# Designing a minibinder for a gp53-like domain

Target, a gp53-like domain-containing protein from Enterobacteriaceae: MCIFSNVGIGEAAKLGVAKNSDMQTSPGSVELLTTVAAVMSVLPTRAMSPTDYVRIPDKPGGLIIQWGTTPIIPKASWVDVTFPIPFPSSFLSLMAIFKEANSGCIEYRPYSGASLLTGCQIGEGGAAHYSGSNRAIYIAIGQ

Starting binder, 92 residues: SRRRRLLMEAMREAIRQYFRSLPELSPRQREILAYIVAPIFLSLLDDDDDDDDDEEYMMSLRTNRGNRRTLRLHVHEEDGTVTAYIRRDDDD

Co-folded model of the target and the binder:
Amino acid sequence: MCIFSNVGIGEAAKLGVAKNSDMQTSPGSVELLTTVAAVMSVLPTRAMSPTDYVRIPDKPGGLIIQWGTTPIIPKASWVDVTFPIPFPSSFLSLMAIFKEANSGCIEYRPYSGASLLTGCQIGEGGAAHYSGSNRAIYIAIGQ
Amino acid sequence: SRRRRLLMEAMREAIRQYFRSLPELSPRQREILAYIVAPIFLSLLDDDDDDDDDEEYMMSLRTNRGNRRTLRLHVHEEDGTVTAYIRRDDDD
Repeated sequence: MCIFSNVGIGEAAKLGVAKNSDMQTSPGSVELLTTVAAVMSVLPTRAMSPTDYVRIPDKPGGLIIQWGTTPIIPKASWVDVTFPIPFPSSFLSLMAIFKEANSGCIEYRPYSGASLLTGCQIGEGGAAHYSGSNRAIYIAIGQ
Repeated sequence: SRRRRLLMEAMREAIRQYFRSLPELSPRQREILAYIVAPIFLSLLDDDDDDDDDEEYMMSLRTNRGNRRTLRLHVHEEDGTVTAYIRRDDDD
């Protein structure tokens, strides 16, 4: 598998690096340097895929960030999403955005009888201008 | 690119504000998420269509407690100037 610096995580780590001006405008820059160190600590030693996860060993409980792309979401309909790994402890939040601009509204809900540890349903809310042929990018966060 | 950087900055601020409403997250965790999540989204979005001056992305955010927020990320280009901003529909 090829190593791609653009698969998202590499770019994310670069964004947390403090600049000289940040250090000058933040006296007692221990907090800023700690934030940079935390971001650098999530730099993967492995290639990342378009559907993947990363574990951030931050206390308490750590953080797991998982992402992927849904199947095509039909108008006013729902599709299932299975996370790359089950969250060991808890689901905290889901964020989703359509891959293409100028699309409809995204909704999410837990699927029947399942905890949000393994997946969810992501859907489209029936917007008049939605073609029925877009996919959503999701990011699930938990522990 | 300038459009991508501006969109990233707007998205990061919106995510940071959203996560302040989640008591399960420490202040440090909120900063980590703000700096990591936006680039992941931007790396997975389809490339921009240069034929449009206006683009709108609808982002949905929802917690384990059912709190929901929808953000409209607008990118507008006019006379060589690019702006990016976010409008929130609802806080609760």

The site combines a nonpolar strand surface, including target Leu63, Ile65, Trp67, Ile137, Ile139 and Ile141, with an exposed strand running from target Phe91 to Phe98 and the loop beyond it. The binder's second helix lies across the nonpolar surface, while its first strand pairs with the exposed one.

All structures and binding outcomes here come from computation, not from measurement. Each variant alters the binder and is compared with the current lead, initially the starting sequence.

## The helices and their flanks

Problem: What follows from changing Met8 to Leu in the first helix and Glu56 to Met in the first strand?

Solution: Affinity is expected to stay about the same, so the lead stands. Neither residue at position 8 keeps steady contact with the target. Position 56 still hydrogen-bonds to target Asn102 through its backbone, which may explain why a different side chain is tolerated.

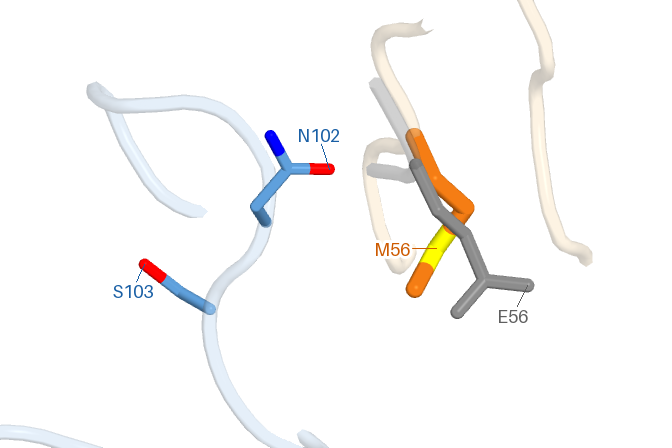
Glu56 to Met is shown beside target Asn102 and Ser103, with the old side chain gray, the new one orange and target residues blue. These views use one predicted model apiece and draw its polar contacts as dashes; only those that persist from model to model count as bonds in the text.

Problem: How does the second helix respond to Gln29 to Leu with Ile40 to Val?

Solution: The pair is computed to be unfavorable and is dropped. Position 29 moves from target Leu63 to target Asp58, placing a nonpolar group beside a charge. Val40 still meets target Trp67 and Ile139, but with one carbon fewer. Either change could be responsible.

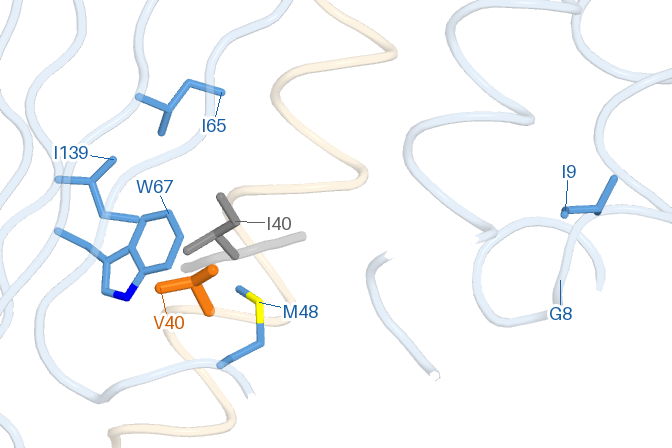
Ile40 to Val is shown with target Met48, Ile65, Trp67 and Ile139.

Problem: What happens with Arg12 to Tyr in the first helix and Leu45 to Phe just past the second?

Solution: This variant is expected to be a weaker binder and is not kept. Position 12 makes no steady contact either way. Phe45 keeps target Ile137 but trades target Lys99 for Ile97, and binder Asp46 loses its salt bridge and backbone bond to that lysine. The ring may disturb the loop.

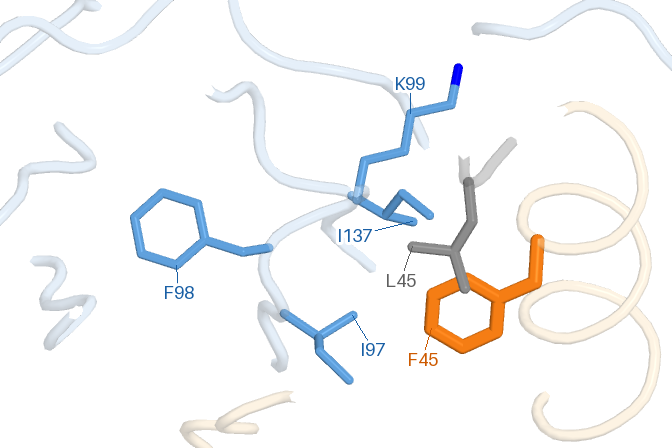
Leu45 to Phe appears with target Ile97, Phe98, Lys99 and Ile137.

Problem: How does Ile36 to Leu in the second helix fare alongside Ser60 to His in the first strand?

Solution: Together they are expected to enhance affinity, and both enter the current lead. Leu36 retains target Ile56 and Ile65 and adds target Met40. His60 gives up serine's hydrogen bond to the backbone of target Ile106, but rests against target Cys105 and Ile106 and stays paired with target Ala96. Broader packing could explain the gain, though neither change is tested alone.

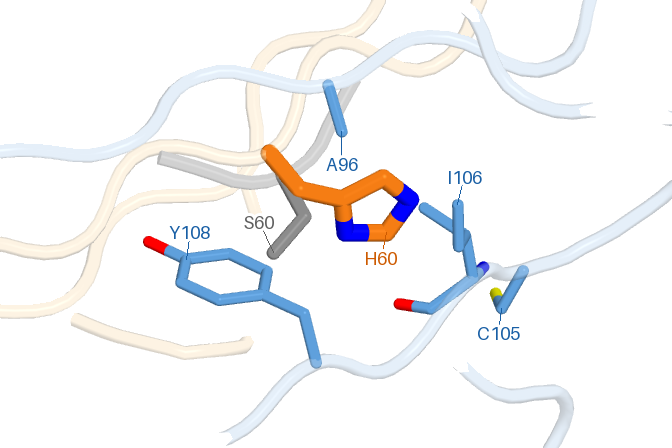
Ser60 to His is drawn with target Ala96, Cys105, Ile106 and Tyr108.

Problem: What is the effect of Glu24 to Leu, between the helices, with Glu56 to Leu?

Solution: The model predicts a much weaker binder, so neither is adopted. Leu24 only grazes target Leu92, against which glutamate packed. Leu56 makes a backbone bond to target Asn102, which Glu56 only brushes in the current lead. Elsewhere, binder Arg62 loses a salt bridge to target Glu107. The earlier tolerance of Met56 casts suspicion on position 24, without proving it responsible.

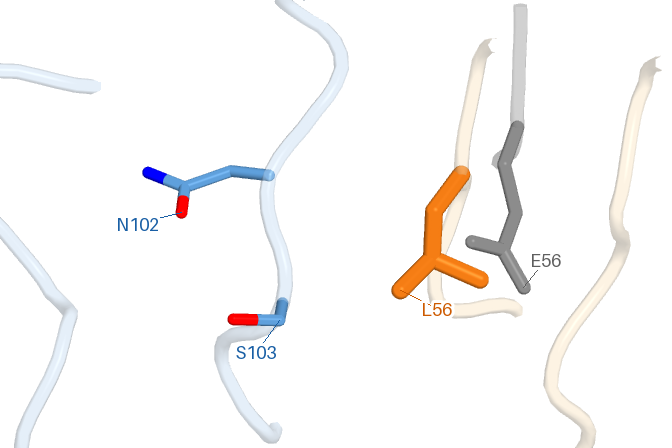
Glu56 to Leu is shown next to target Asn102 and Ser103.

Problem: What does Ser26 to Trp do in the loop between the helices?

Solution: It is expected to reduce affinity and is set aside. Serine lightly touches target Asp58, Lys59 and Pro60, whereas tryptophan packs against the proline. Binder Arg62 again loses its salt bridge to target Glu107. The added bulk may suit this largely polar rim poorly, despite the new contact.

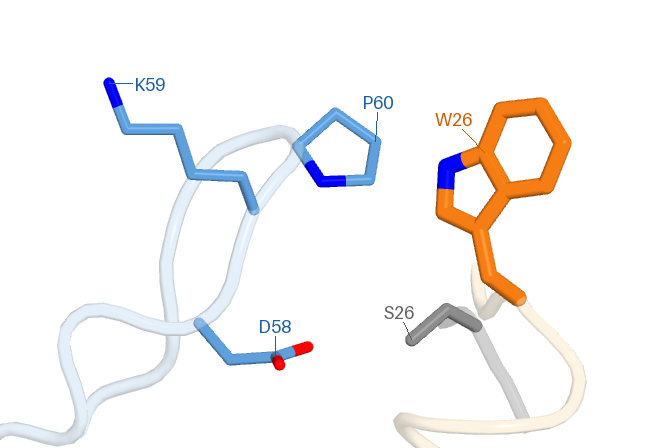
Ser26 to Trp appears beside target Asp58, Lys59 and Pro60.

## The nonpolar face and its edges

Problem: How do Phe41 to Met in the second helix and Met59 to Gln in the first strand compare with the lead?

Solution: They are computed to be strongly unfavorable and are discarded. Phe41 spans target Met95, Ala96, Ile97, Ile137 and Ile139, while methionine keeps only the last two. Polar Gln59 loses contact with target Ile97, and the binder adopts a different pose. Both changes strip cover from the same nonpolar patch, a likely cause.

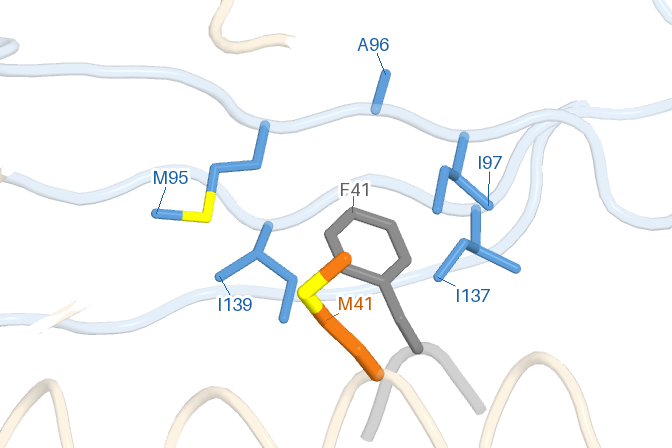
Phe41 to Met is drawn with target Met95, Ala96, Ile97, Ile137 and Ile139.

Problem: What results from Met11 to Phe in the first helix and Leu33 to Trp in the second?

Solution: A large drop in affinity is expected, and the lead stands. Met11 only skims target Ile97, whereas Leu33 nestles against target Leu63, Ile65 and Ile141. The model cannot place the variant reliably, so its contacts are unknown. Crowding by tryptophan is one possibility.

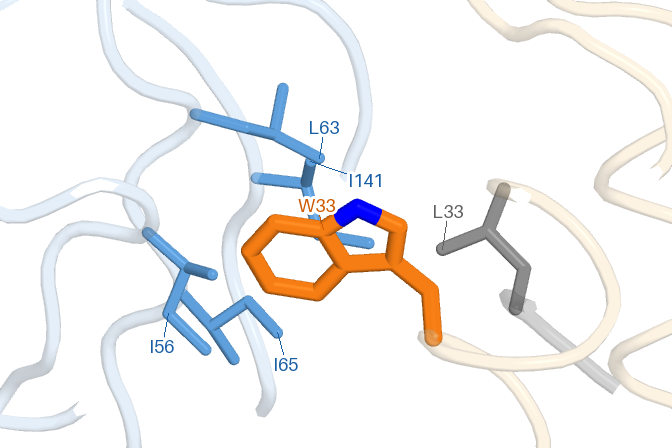
Leu33 to Trp is shown with target Ile56, Leu63, Ile65 and Ile141.

Problem: What comes of Val37 to Ile in the second helix with Asn64 to Asp, just past the first strand?

Solution: The combination is computed to be unfavorable and is not kept. Ile37 adds target Ile65 and Ile141 to valine's partners, target Met95 and Ile139. Asp64, however, loses asparagine's packing and hydrogen bonds at target Phe91 and Leu92, merely brushing target Leu116. Aspartate's side chain cannot donate a hydrogen bond, and that loss may outweigh the extra packing.

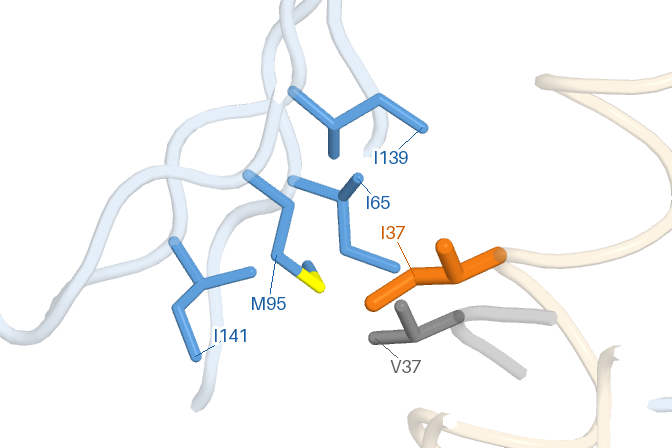
Val37 to Ile appears among target Ile65, Met95, Ile139 and Ile141.

Problem: How does the second helix take Gln29 to His with Leu44 to Met?

Solution: These changes are expected to reduce affinity, so both are dropped. In the current lead, Gln29 hydrogen-bonds to the backbone of target Asp58 and Pro60; histidine instead lies against target Gly62 and Leu63. Met44 preserves leucine's contacts with target Trp67, Ile137 and Lys99. The lost hydrogen bonds are the more evident suspect.

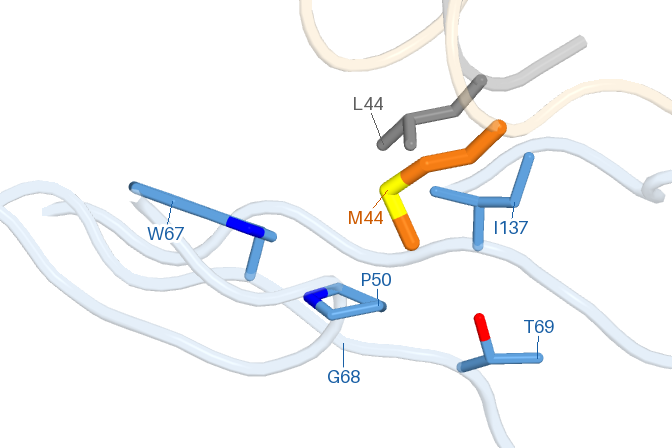
Leu44 to Met is shown with target Pro50, Trp67 and Ile137.

## The paired strand and the rim

Problem: What does Asn64 to Leu do on its own?

Solution: The result is expected to be a weaker binder, and asparagine stays. Leucine still touches target Phe91 but loses the hydrogen bond to its backbone, along with the packing and backbone pairing at target Leu92. This isolated change suggests that the strand edge prefers an amide to a nonpolar group of similar size.

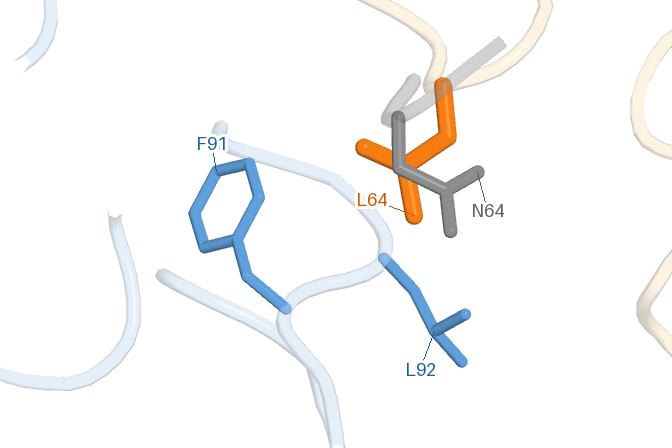
Asn64 to Leu is drawn beside target Phe91 and Leu92.

Problem: How do Leu44 to Tyr and His60 to Ile fare together?

Solution: The pair is computed to be roughly neutral and does not replace the lead. Tyr44 exchanges target Trp67 for Pro50 and hydrogen-bonds to the backbone of target Ser49. Ile60 keeps its pairing with target Ala96 and contact with target Ile106, trading target Cys105 for Glu107. Both positions may be permissive, or their effects may cancel.

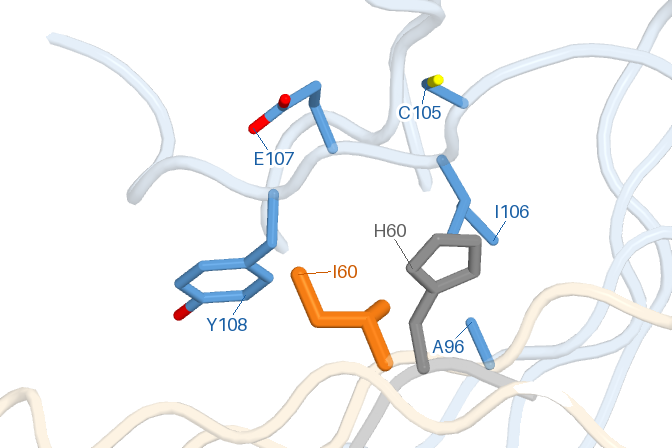
His60 to Ile appears with target Ala96, Cys105, Ile106, Glu107 and Tyr108.

Problem: What follows from reversing a charge in the second helix, Arg28 to Glu?

Solution: Little change in affinity is expected, and the lead stands. The salt bridge to target Asp58 disappears, glutamate finds no steady partner, and the binder shifts. The bridge apparently contributes little, as is common for ion pairs exposed to water.

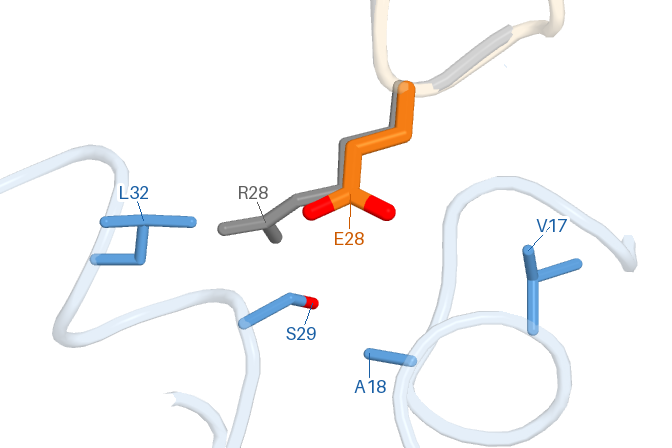
Arg28 to Glu is shown with target Val17, Ala18, Ser29 and Leu32, the old binder overlaid on the new pose.

Problem: What is the effect of Thr63 to Asn at the end of the first strand?

Solution: It is computed to be favorable and joins the current lead. Threonine only grazes target Leu92, Ser93 and Tyr108. Asparagine packs against Ser93 and hydrogen-bonds to Tyr108 through its own backbone. Binder Arg62 gains packing with target Glu107, although binder Asn64 loses packing with target Phe91. An unbranched polar side chain may let this strand end settle closer.

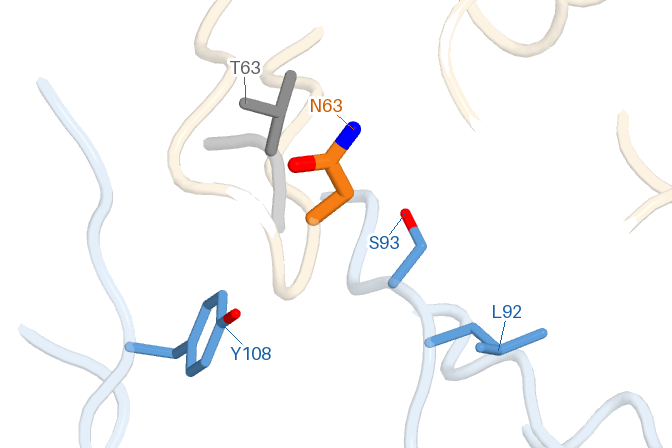
Thr63 to Asn is drawn with target Leu92, Ser93 and Tyr108.

## Across the helix and strand contacts

Problem: What happens when Glu24 to Asp accompanies Leu33 to Phe?

Solution: This variant is expected to be a far weaker binder and is discarded. In the lead, Glu24 meets target Leu92, and Leu33 meets target Leu63, Ile65 and Ile141. No dependable placement emerges for the variant. Both aromatic replacements at position 33 share this result, suggesting limited room, although the shorter Asp24 could also contribute.

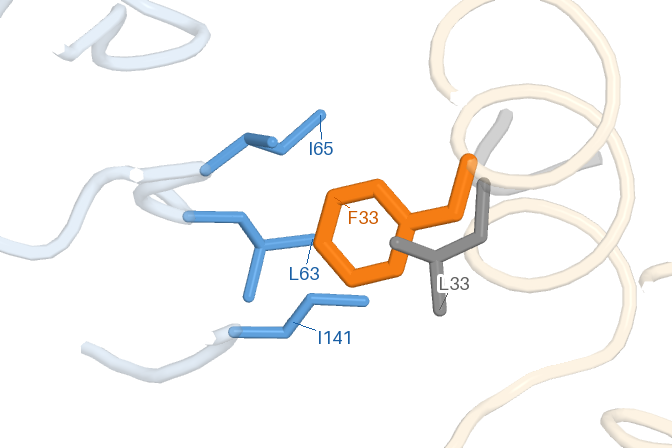
Leu33 to Phe appears with target Leu63, Ile65 and Ile141.

Problem: How does Tyr35 to Phe in the second helix fare with Arg68 to Met in the second strand?

Solution: The pair is expected to reduce affinity sharply and is not adopted. Without the hydroxyl, position 35 keeps target Val36 but swaps target Met40 for Leu15. Met68 cannot form arginine's salt bridge to target Glu107 and makes no steady contact. That bridge may matter, but the two effects cannot be separated.

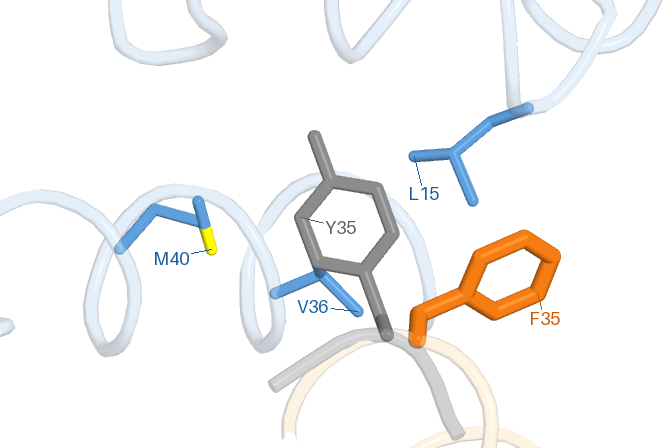
Tyr35 to Phe is shown with target Leu15, Val36 and Met40.

Problem: What results from Pro39 to Arg in the second helix and Met58 to His in the first strand?

Solution: A stronger binder is expected, and both changes enter the current lead. Arg39 just reaches target Met40, where proline had no steady contact. Met58 rested on target Ser103; His58 pairs its backbone with target Phe98, packs against target Cys105 and Ile106, and hydrogen-bonds to the latter's backbone. Extended strand pairing could explain the gain, as could removing a proline from the helix.

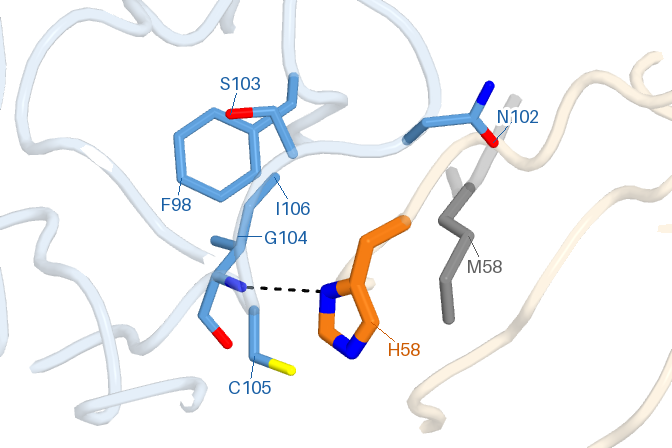
Met58 to His is drawn with target Phe98, Ser103, Cys105 and Ile106.

Problem: What does Ile40 to Val do together with Asn64 to Ala?

Solution: The variant is computed to be unfavorable, so the lead stands. Val40 still touches target Trp67 and Ile139. Ala64 keeps the packing at target Phe91 and Leu92 and the backbone pairing with Leu92, but cannot make the side-chain hydrogen bond to Phe91. The pose shifts. Every replacement tried at position 64 loses that bond, supporting a role for it.

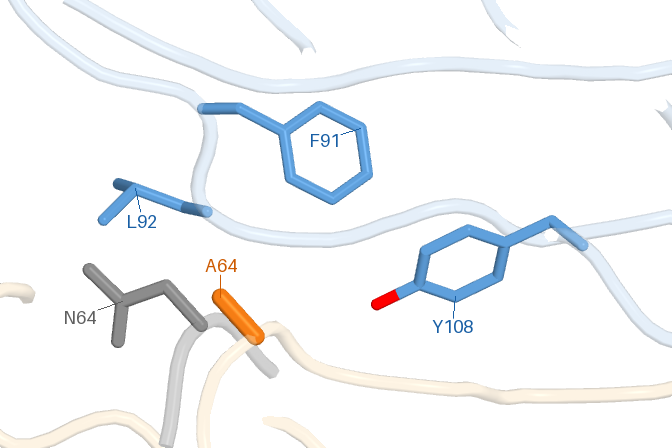
Asn64 to Ala appears with target Phe91, Leu92 and Tyr108.

Problem: How does Arg28 to Glu fare when combined with Ile40 to Val?

Solution: Affinity is expected to fall, and neither change is kept. Position 28 now lacks steady contact with either side chain. Val40 adds target Met48 to Trp67 and Ile139, and the binder shifts. Because Glu28 alone was neutral in an earlier lead, valine is the likelier cause, though its contacts do not show why.

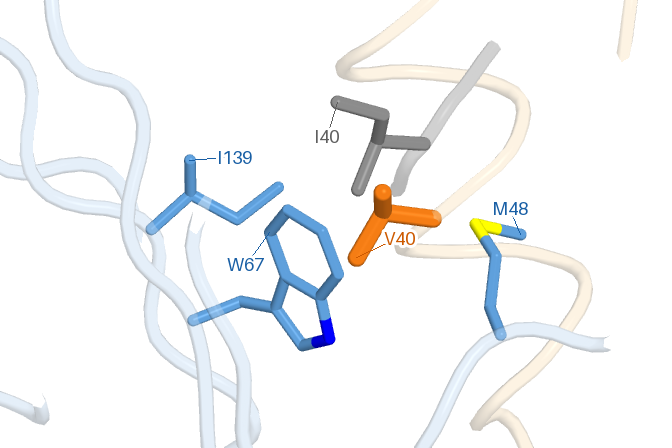
Ile40 to Val is shown with target Met48, Trp67 and Ile139.

## What the target wants from a binder

The best design carries Ile36 to Leu, Pro39 to Arg, Met58 to His, Ser60 to His and Thr63 to Asn. It is expected to be a much stronger binder than the starting sequence, and its interface is modelled with confidence.

Final sequence: SRRRRLLMEAMREAIRQYFRSLPELSPRQREILAYLVARIFLSLLDDDDDDDDDEEYHMHLRNNRGNRRTLRLHVHEEDGTVTAYIRRDDDD

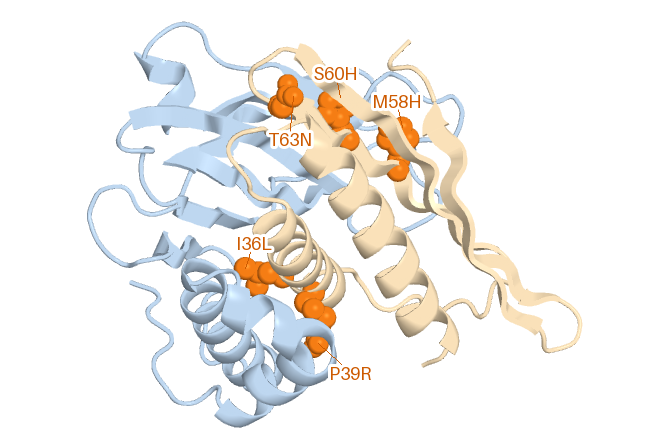
The final complex is shown with the target pale blue, the binder pale orange and the side chains that differ from the start as orange spheres.

The predictions favor a closely fitted nonpolar helix face: binder Leu33 and Leu36 over target Ile65, binder Ile40 against target Trp67 and Ile139, and binder Phe41 spanning target Met95, Ile97 and Ile137, with binder Met59 also covering Ile97. They argue against rings at position 33 and smaller side chains at 40 or 41, although that evidence comes from paired changes.

Along the target's exposed strand, the predictions favor continuous backbone pairing. Binder His58 offers both packing and hydrogen bonding, while position 60 appears to accept histidine or isoleucine against target Ile106. The clearest preferences, each isolated by a single change, are for binder Asn63 beside target Ser93 and binder Asn64 at the backbone of target Phe91.

At the rim, the predictions discourage tryptophan at binder position 26 and, less certainly, phenylalanine at 45 or replacing binder Glu24, Gln29, Tyr35 or Arg68. The charge at binder position 28 appears dispensable. Extra contact alone is no guarantee of a predicted gain, particularly when hydrogen bonds to the target's backbone are lost along the way.